# Fitting a helical minibinder to a DUF7079 protein

A tryptophan sits in a loop of the target, a DUF7079 domain-containing protein from Gammaproteobacteria. It shares the binding site with acidic side chains, loop backbone open to hydrogen bonding, and a patch of leucine and isoleucine. A 94-residue minibinder meets this surface mainly through its first helix.

Target sequence: MKTVDANRLKIWQALSEFFLDTEITDATFDYVARVVLETGYSPQEIHSILWNEVFPVLEGNLKSIAGEWAGWTDEWLLEHLSVCEVSTNKLVDSGIIKEIRRCWGQVAARLPLAYA

Starting binder sequence: SLIPPTGELMVPYIASKRVLHKIIRKRMKGEIKTADDIIEYTKELMRKEDYSPKVRERLNEFIKLLREEAGEKLTPEELFQIGVEALLDVGLVQ

Predicted structure:
């Protein structure tokens, strides 16, 4: 059985919200900001988790016509995401990157300046 | 029409998918049912939300297709199919 630190799983769940086929609301950005503060990850760590662990696995959902819109279970995330994954390829789809940057910008606006 | 767009078209594509799913959820809750209900809800969203010009263009096409159903009660599946045609059909191949 794959296990990770409980805070890692919490931040994976929070960041996964950016990739859902549903409206990403202010309530979602508030929730993600709270999880960032509760888990204690630095801005550099969050950036690495988002872009190296979450994005490579979940970006495809935004390409799908009928992607997940309700969320992923803890068990699914544990099965499909990995800690400290090193990105080996340049990302080619600037539109998805742009949307995820928009979402992170909204979260960062709710955090202390150190996270901006 | 299976392959999603890339590049600049991906932004309005993502936004259009999210609007479609919002409309589908409203239908699944039974809060809107007929084509006329759905048109009015879509117009309400367009008044309240700051959608890009491309998304608005797609939503107008969605309304146009719904008017052809005038007064008909639509299942969530039928509504989704109309939504895919109007909102998500970006000339995809395969």
């Amino acid at each position: 059985m794959k296990t990770v630190d409980a805070n890692r799983l919490k931040i994976w769940q929070a960041l996964s919200e950016f990739f859902l086929d549903t409206e990403i609301t202010d309530a979602t950005f508030d929730y993600v900001a709270r999880v960032v503060l509760e888990t204690g990850y630095s801005p550099q760590e969050i950036h690495s988790i988002l872009w190296n662990e979450v994005f490579p696995v979940l970006e495809g959902n935004l390409k799908s016509i009928a992607g997940e819109w309700a969320g992923w279970t803890d068990e699914w995330l544990l099965e499909h995401l990995s800690v400290c994954e090193v990105s080996t390829n340049k990302l080619v789809d600037s539109g998805i990157i742009k949307e995820i940057r928009r979402c992170w910008g909204q979260v960062a606006a709710r955090l202390p300046l150190a996270y901006a | 029409s299976l392959i999603p767009p890339t590049g600049e078209l991906m932004v309005p594509y993502i936004a259009s998918k999210r609007v479609l799913h919002k409309i589908i959820r409203k239908r699944m809750k039974g809060e809107i049912k007929t084509a006329d209900d759905i048109i009015e809800y879509t117009k309400e969203l367009m008044r309240k939300e700051d959608y890009s010009p491309k998304v608005r263009e797609r939503l107008n096409e969605f309304i146009k297709l719904l008017r052809e159903e005038a007064g008909e009660k639509l299942t969530p599946e039928e509504l989704f199919q109309i939504g895919v045609e109007a909102l998500l059909d970006v000339g995809l191949v395969q």

Every structure here is modeled, and every verdict on binding is a prediction drawn from the modeled interface, not a measurement. Each step alters the best design so far and is compared with it.

## Helix 4 and the target's loop isoleucine

Step 1 changes V to T at position 84, and predicted binding stays about the same. This valine in binder helix 4 rests against target I65, while threonine, similar in shape but more polar, only grazes it. The contact seems to matter little, and valine stays.

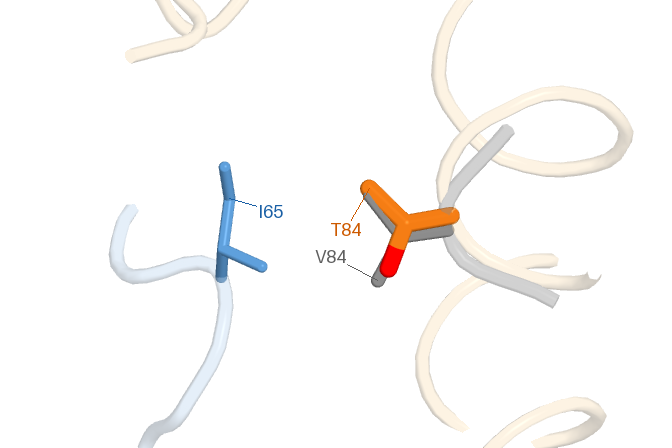
V to T at position 84 beside target I65, with the old side chain gray, the new one orange and the target blue. These views use one predicted model apiece and draw its polar contacts as dashes; the description keeps to bonds found in a majority of the models.

## The middle of helix 1

Step 2 combines G to K at position 7, Y to L at position 13 and I to K at position 14, and is predicted to bind far worse. Beforehand, binder G7 lies in a loop at the fringe of the site, Y13 lies against target K63 and hydrogen-bonds to its backbone, and binder I14 nestles among target L62, I96 and E99. The variant cannot be placed reliably. A charge in the largely hydrophobic seat of I14 is a plausible cause, but the substitutions are not separated. None is kept.

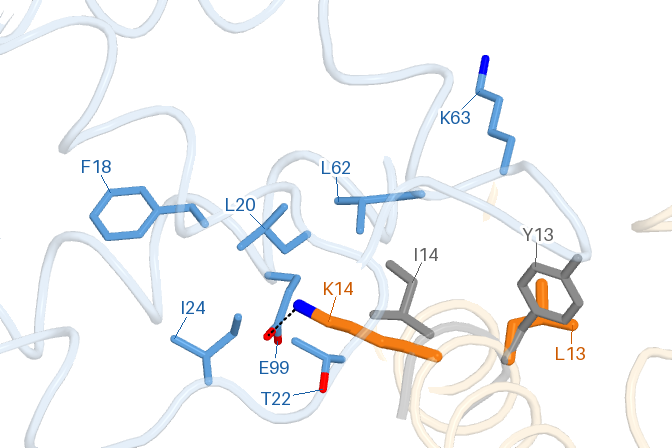
I to K at position 14 and Y to L at position 13, with target residues including L62, K63 and E99.

Step 3, R to Q at position 18, is predicted to destabilize the complex greatly. The arginine hydrogen-bonds to the backbone of target F18, L20 and T22 and forms a salt bridge with target E99, despite the nearby positive charge of target R102. The variant has no dependable pose, probably because the shorter, neutral glutamine cannot span this network. Arginine stays.

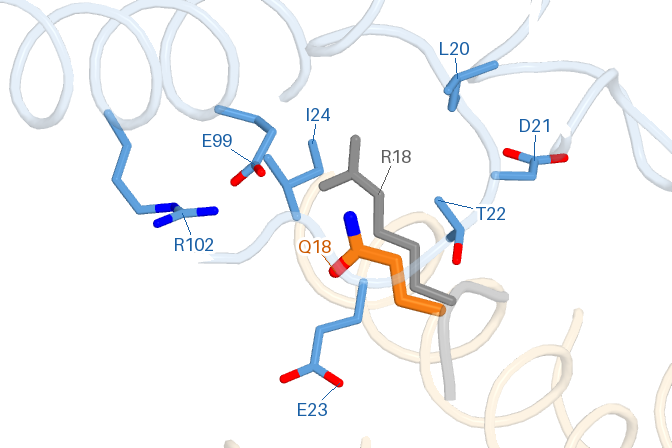
R to Q at position 18, with target L20 through I24, E99 and R102.

In step 4, K to P at position 17 gives a design predicted to bind far worse. The lysine pairs with target D21, leans on I65, and hydrogen-bonds to the backbone of target N61, L62 and S64. Proline has no charge, donates no hydrogen bonds and tends to break helices, any of which could explain why no convincing complex emerges. It is discarded.

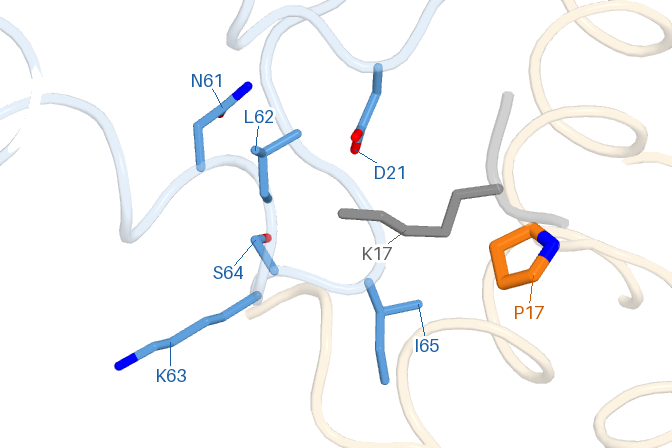
K to P at position 17, laid onto the earlier design's pose, with target D21 and N61 through I65.

Step 5 makes I to V at position 14, and the design is predicted to bind worse. Its placement is uncertain, but valine is a carbon shorter and presumably fills less of the space among target L62, I96 and E99. Isoleucine is retained.

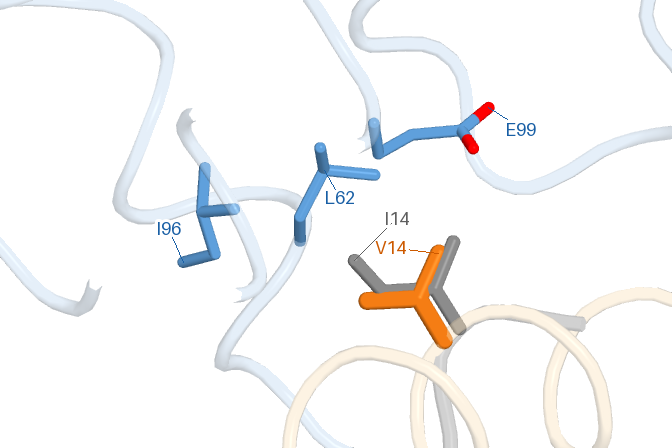
I to V at position 14, with target L62, I96 and E99.

Step 6 joins P to T at position 5, I to L at position 14 and K to H at position 17; together they are predicted to destabilize the complex severely. Binder P5, in a loop, only brushes target D93, so suspicion falls on the helix positions. Leucine branches differently from isoleucine, and histidine lacks lysine's reach and dependable charge. With no trustworthy pose, the cause remains open, and the set is dropped.

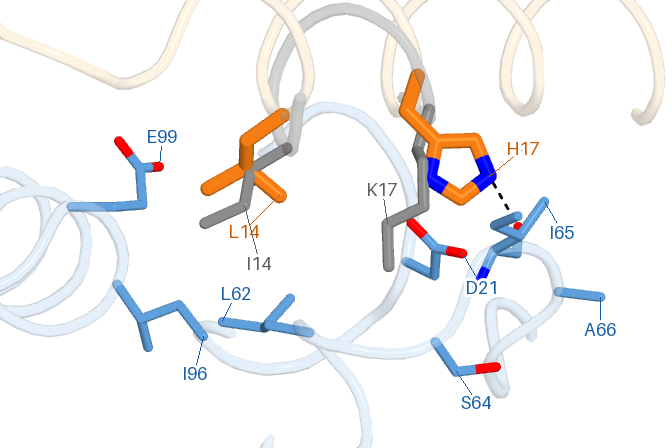
K to H at position 17 and I to L at position 14, with target residues including D21, L62, I65 and I96.

## The tryptophan loop and the scaffold behind the interface

Step 7 changes H to R at position 21, and the design is predicted to bind better. The histidine, in helix 1, touches target D21 and W69 and hydrogen-bonds to the D21 backbone. Arginine keeps only the W69 contact, but binder M28 now also meets W69, and binder F80 meets target A66. Arginine's flat, charged tip suits an aromatic ring, though the gain may equally come from this broader packing. The substitution is carried forward.

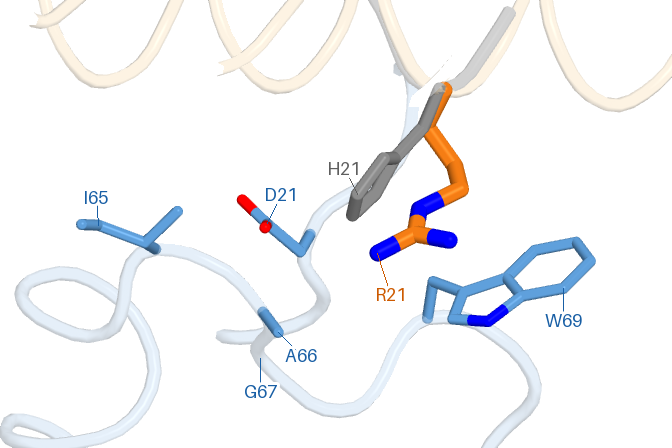
H to R at position 21, with target D21, I65, A66, G67 and W69.

Step 8 introduces V to T at position 19, D to N at position 50 and R to Y at position 58, a set predicted to stabilize the complex greatly. The positions lie in helix 1, a loop and helix 3, respectively, and none contacts the target consistently before or after. Binder R21 gains packing with target T22, while binder V84 slips off target I65. These shifts do not explain so large a gain, and an effect on the binder's own fold is only a guess. All three are kept, with none credited alone.

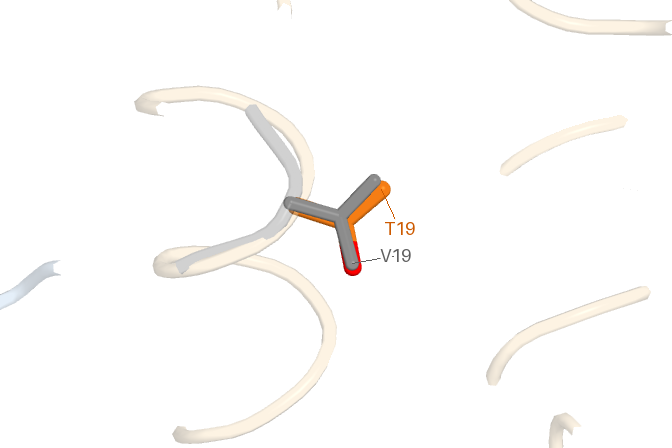
V to T at position 19, with no target residue near enough to be drawn.

With R to L at position 25, step 9 is predicted to bind better. The arginine, in helix 1, lies against target W69 and by now hydrogen-bonds to target T22. Leucine gives up that bond but keeps the ring contact, suggesting that nonpolar packing is worth more here. It joins the best design so far.

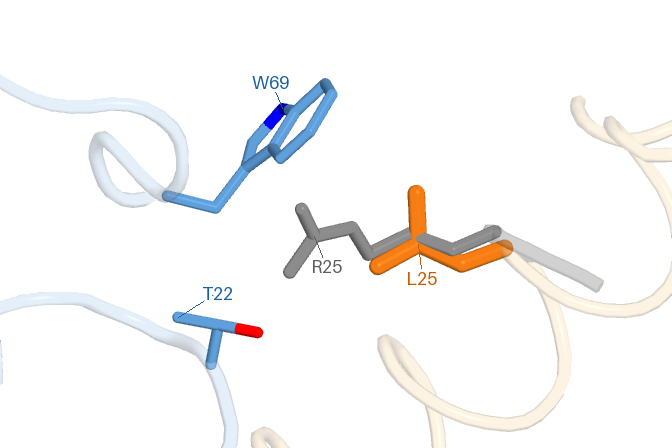
R to L at position 25, with target T22 and W69.

## Helix 1 and the binder's tail

Step 10, K to S at position 17, is predicted to destabilize the complex sharply. Serine hydrogen-bonds to target D21, but the salt bridge, the packing on target I65 and the bonds to the L62 and S64 backbone disappear. Binder Y13 also moves its backbone bond from target K63 to S64. Polarity alone seems insufficient, since lysine's length and charge let it link both target loops. Lysine remains.

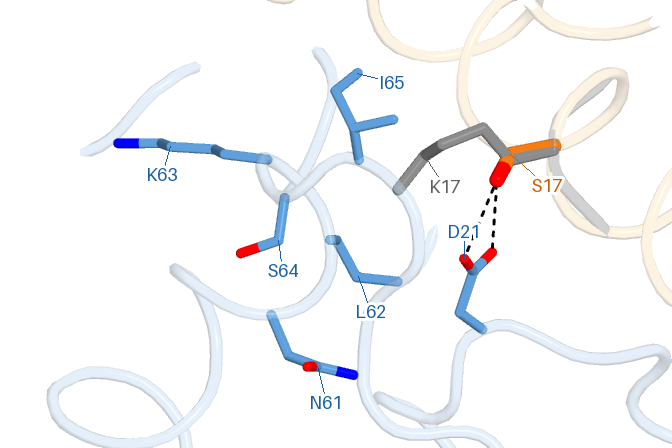
K to S at position 17, with target D21 and N61 through I65.

Step 11 makes V to I at position 93, leaving predicted binding essentially unchanged. In the binder's tail, the larger isoleucine settles against target I65, which valine scarcely reaches. The added contact brings no evident benefit and is not adopted.

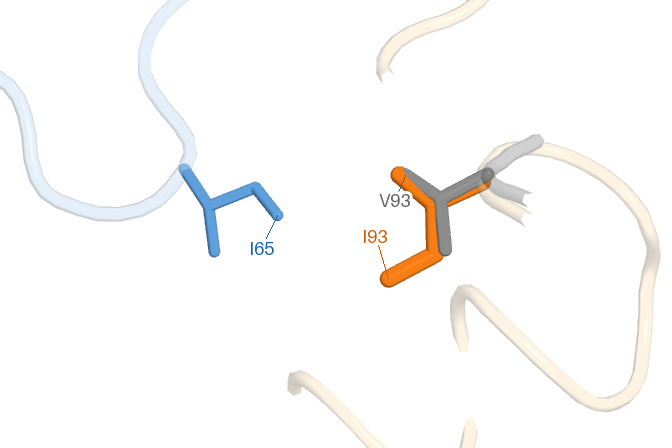
V to I at position 93, with target I65.

Step 12 applies K to P at position 17 to the best design so far, and the result is predicted to bind far worse. No reliable pose is found. The gains elsewhere apparently cannot offset a helix-breaking residue that lacks lysine's links to target D21, L62 and S64, so it is set aside.

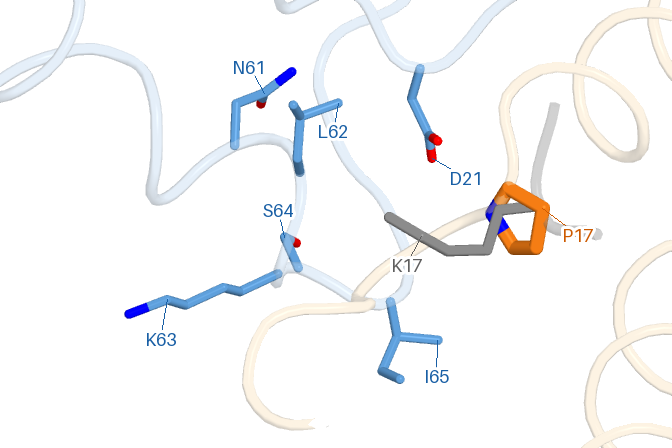
K to P at position 17, overlaid on the earlier design's pose, with target D21 and N61 through I65.

Step 13 combines Y to F at position 13, I to K at position 14 and R to K at position 21, and is predicted to destabilize the complex greatly. The new contacts are unresolved. Phenylalanine lacks the hydroxyl that likely bonds to target K63, lysine brings charge toward target L62 and I96, and the arginine against target T22 and W69 is gone. Any of these could contribute, and none is retained.

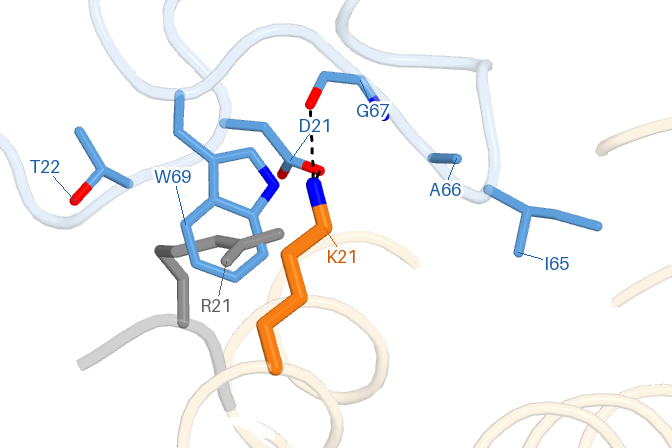
R to K at position 21, with target residues including D21, T22 and W69.

Step 14 makes L to V at position 2, I to L at position 14 and R to K at position 21, yielding a design predicted to bind far worse. The binder's loop residue 2 loses target I65, and residue 14 loses target I96. Binder K21 leaves target T22 but keeps W69, adding a salt bridge to target D21 and a bond to the G67 backbone. Meanwhile, binder V11 loses target K98, binder K17 its packing on D21, and binder R18 its bond to target F18. The new polar contacts seem not to repay this wider loosening, and the set is rejected.

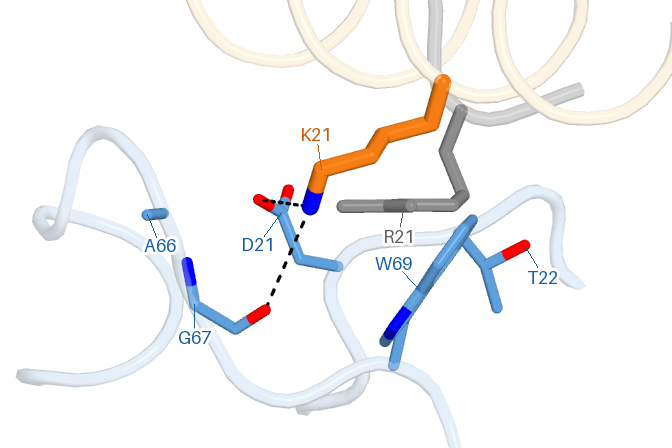
R to K at position 21, with target D21, T22, A66, G67 and W69.

Step 15, V to Q at position 11, is predicted to bind about as well. Valine, in helix 1, touches target G95 and K98. Glutamine keeps K98 and trades G95 for packing and a hydrogen bond with target E99. The exchange appears even, so valine stays.

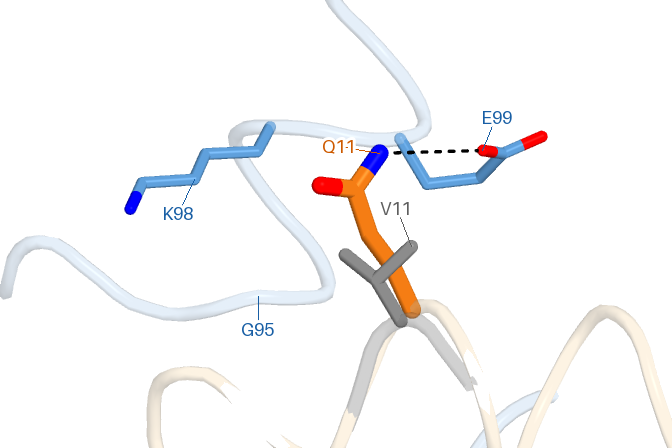
V to Q at position 11, with target G95, K98 and E99.

Step 16 changes V to P at position 93, with a neutral predicted effect. The tail loses its faint touch on target I65, consistent with this position contributing little. Proline is not carried forward.

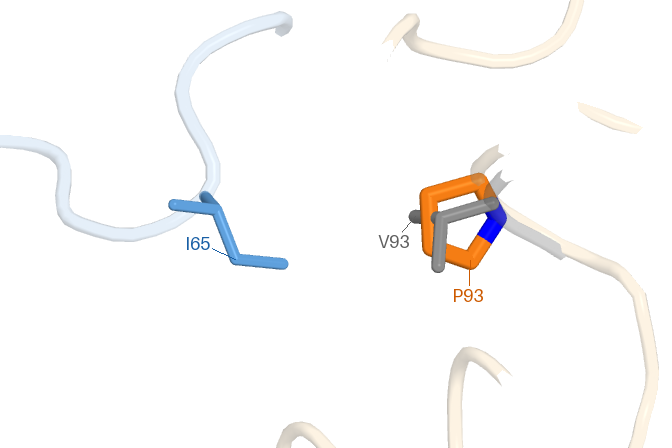
V to P at position 93, with target I65.

## The whole interface

The overall best design carries T19, R21, L25, N50 and Y58. Its interface is modeled with confidence, and it is predicted to bind far better than the start.

Final binder sequence: SLIPPTGELMVPYIASKRTLRKIILKRMKGEIKTADDIIEYTKELMRKENYSPKVREYLNEFIKLLREEAGEKLTPEELFQIGVEALLDVGLVQ

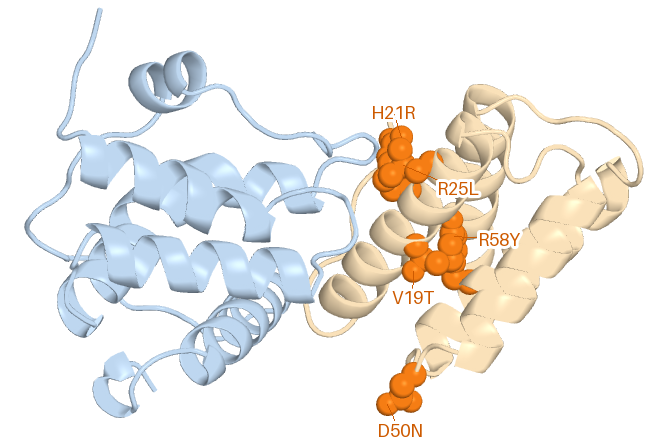
The final complex, with the target pale blue, the binder pale orange and side chains that differ from the start as orange spheres.

The predictions favor a helix with long, positive side chains at binder positions 17 and 18, where lysine and arginine reach the target's loop backbone and pair with its D21 and E99. Isoleucine at position 14 suits the patch formed by target L62 and I96, while arginine at 21 and leucine at 25 suit target W69. Binder Y13 adds a backbone hydrogen bond, though it is never tested alone, and binder T19, N50 and Y58 are favored as a group for reasons the contacts do not reveal.

The substitutions tried at binder positions 11, 84 and 93 make little predicted difference. What the predictions advise against is shortening or neutralizing residues 17 and 18, putting proline in the middle of the contact helix, and trimming I14, even to valine.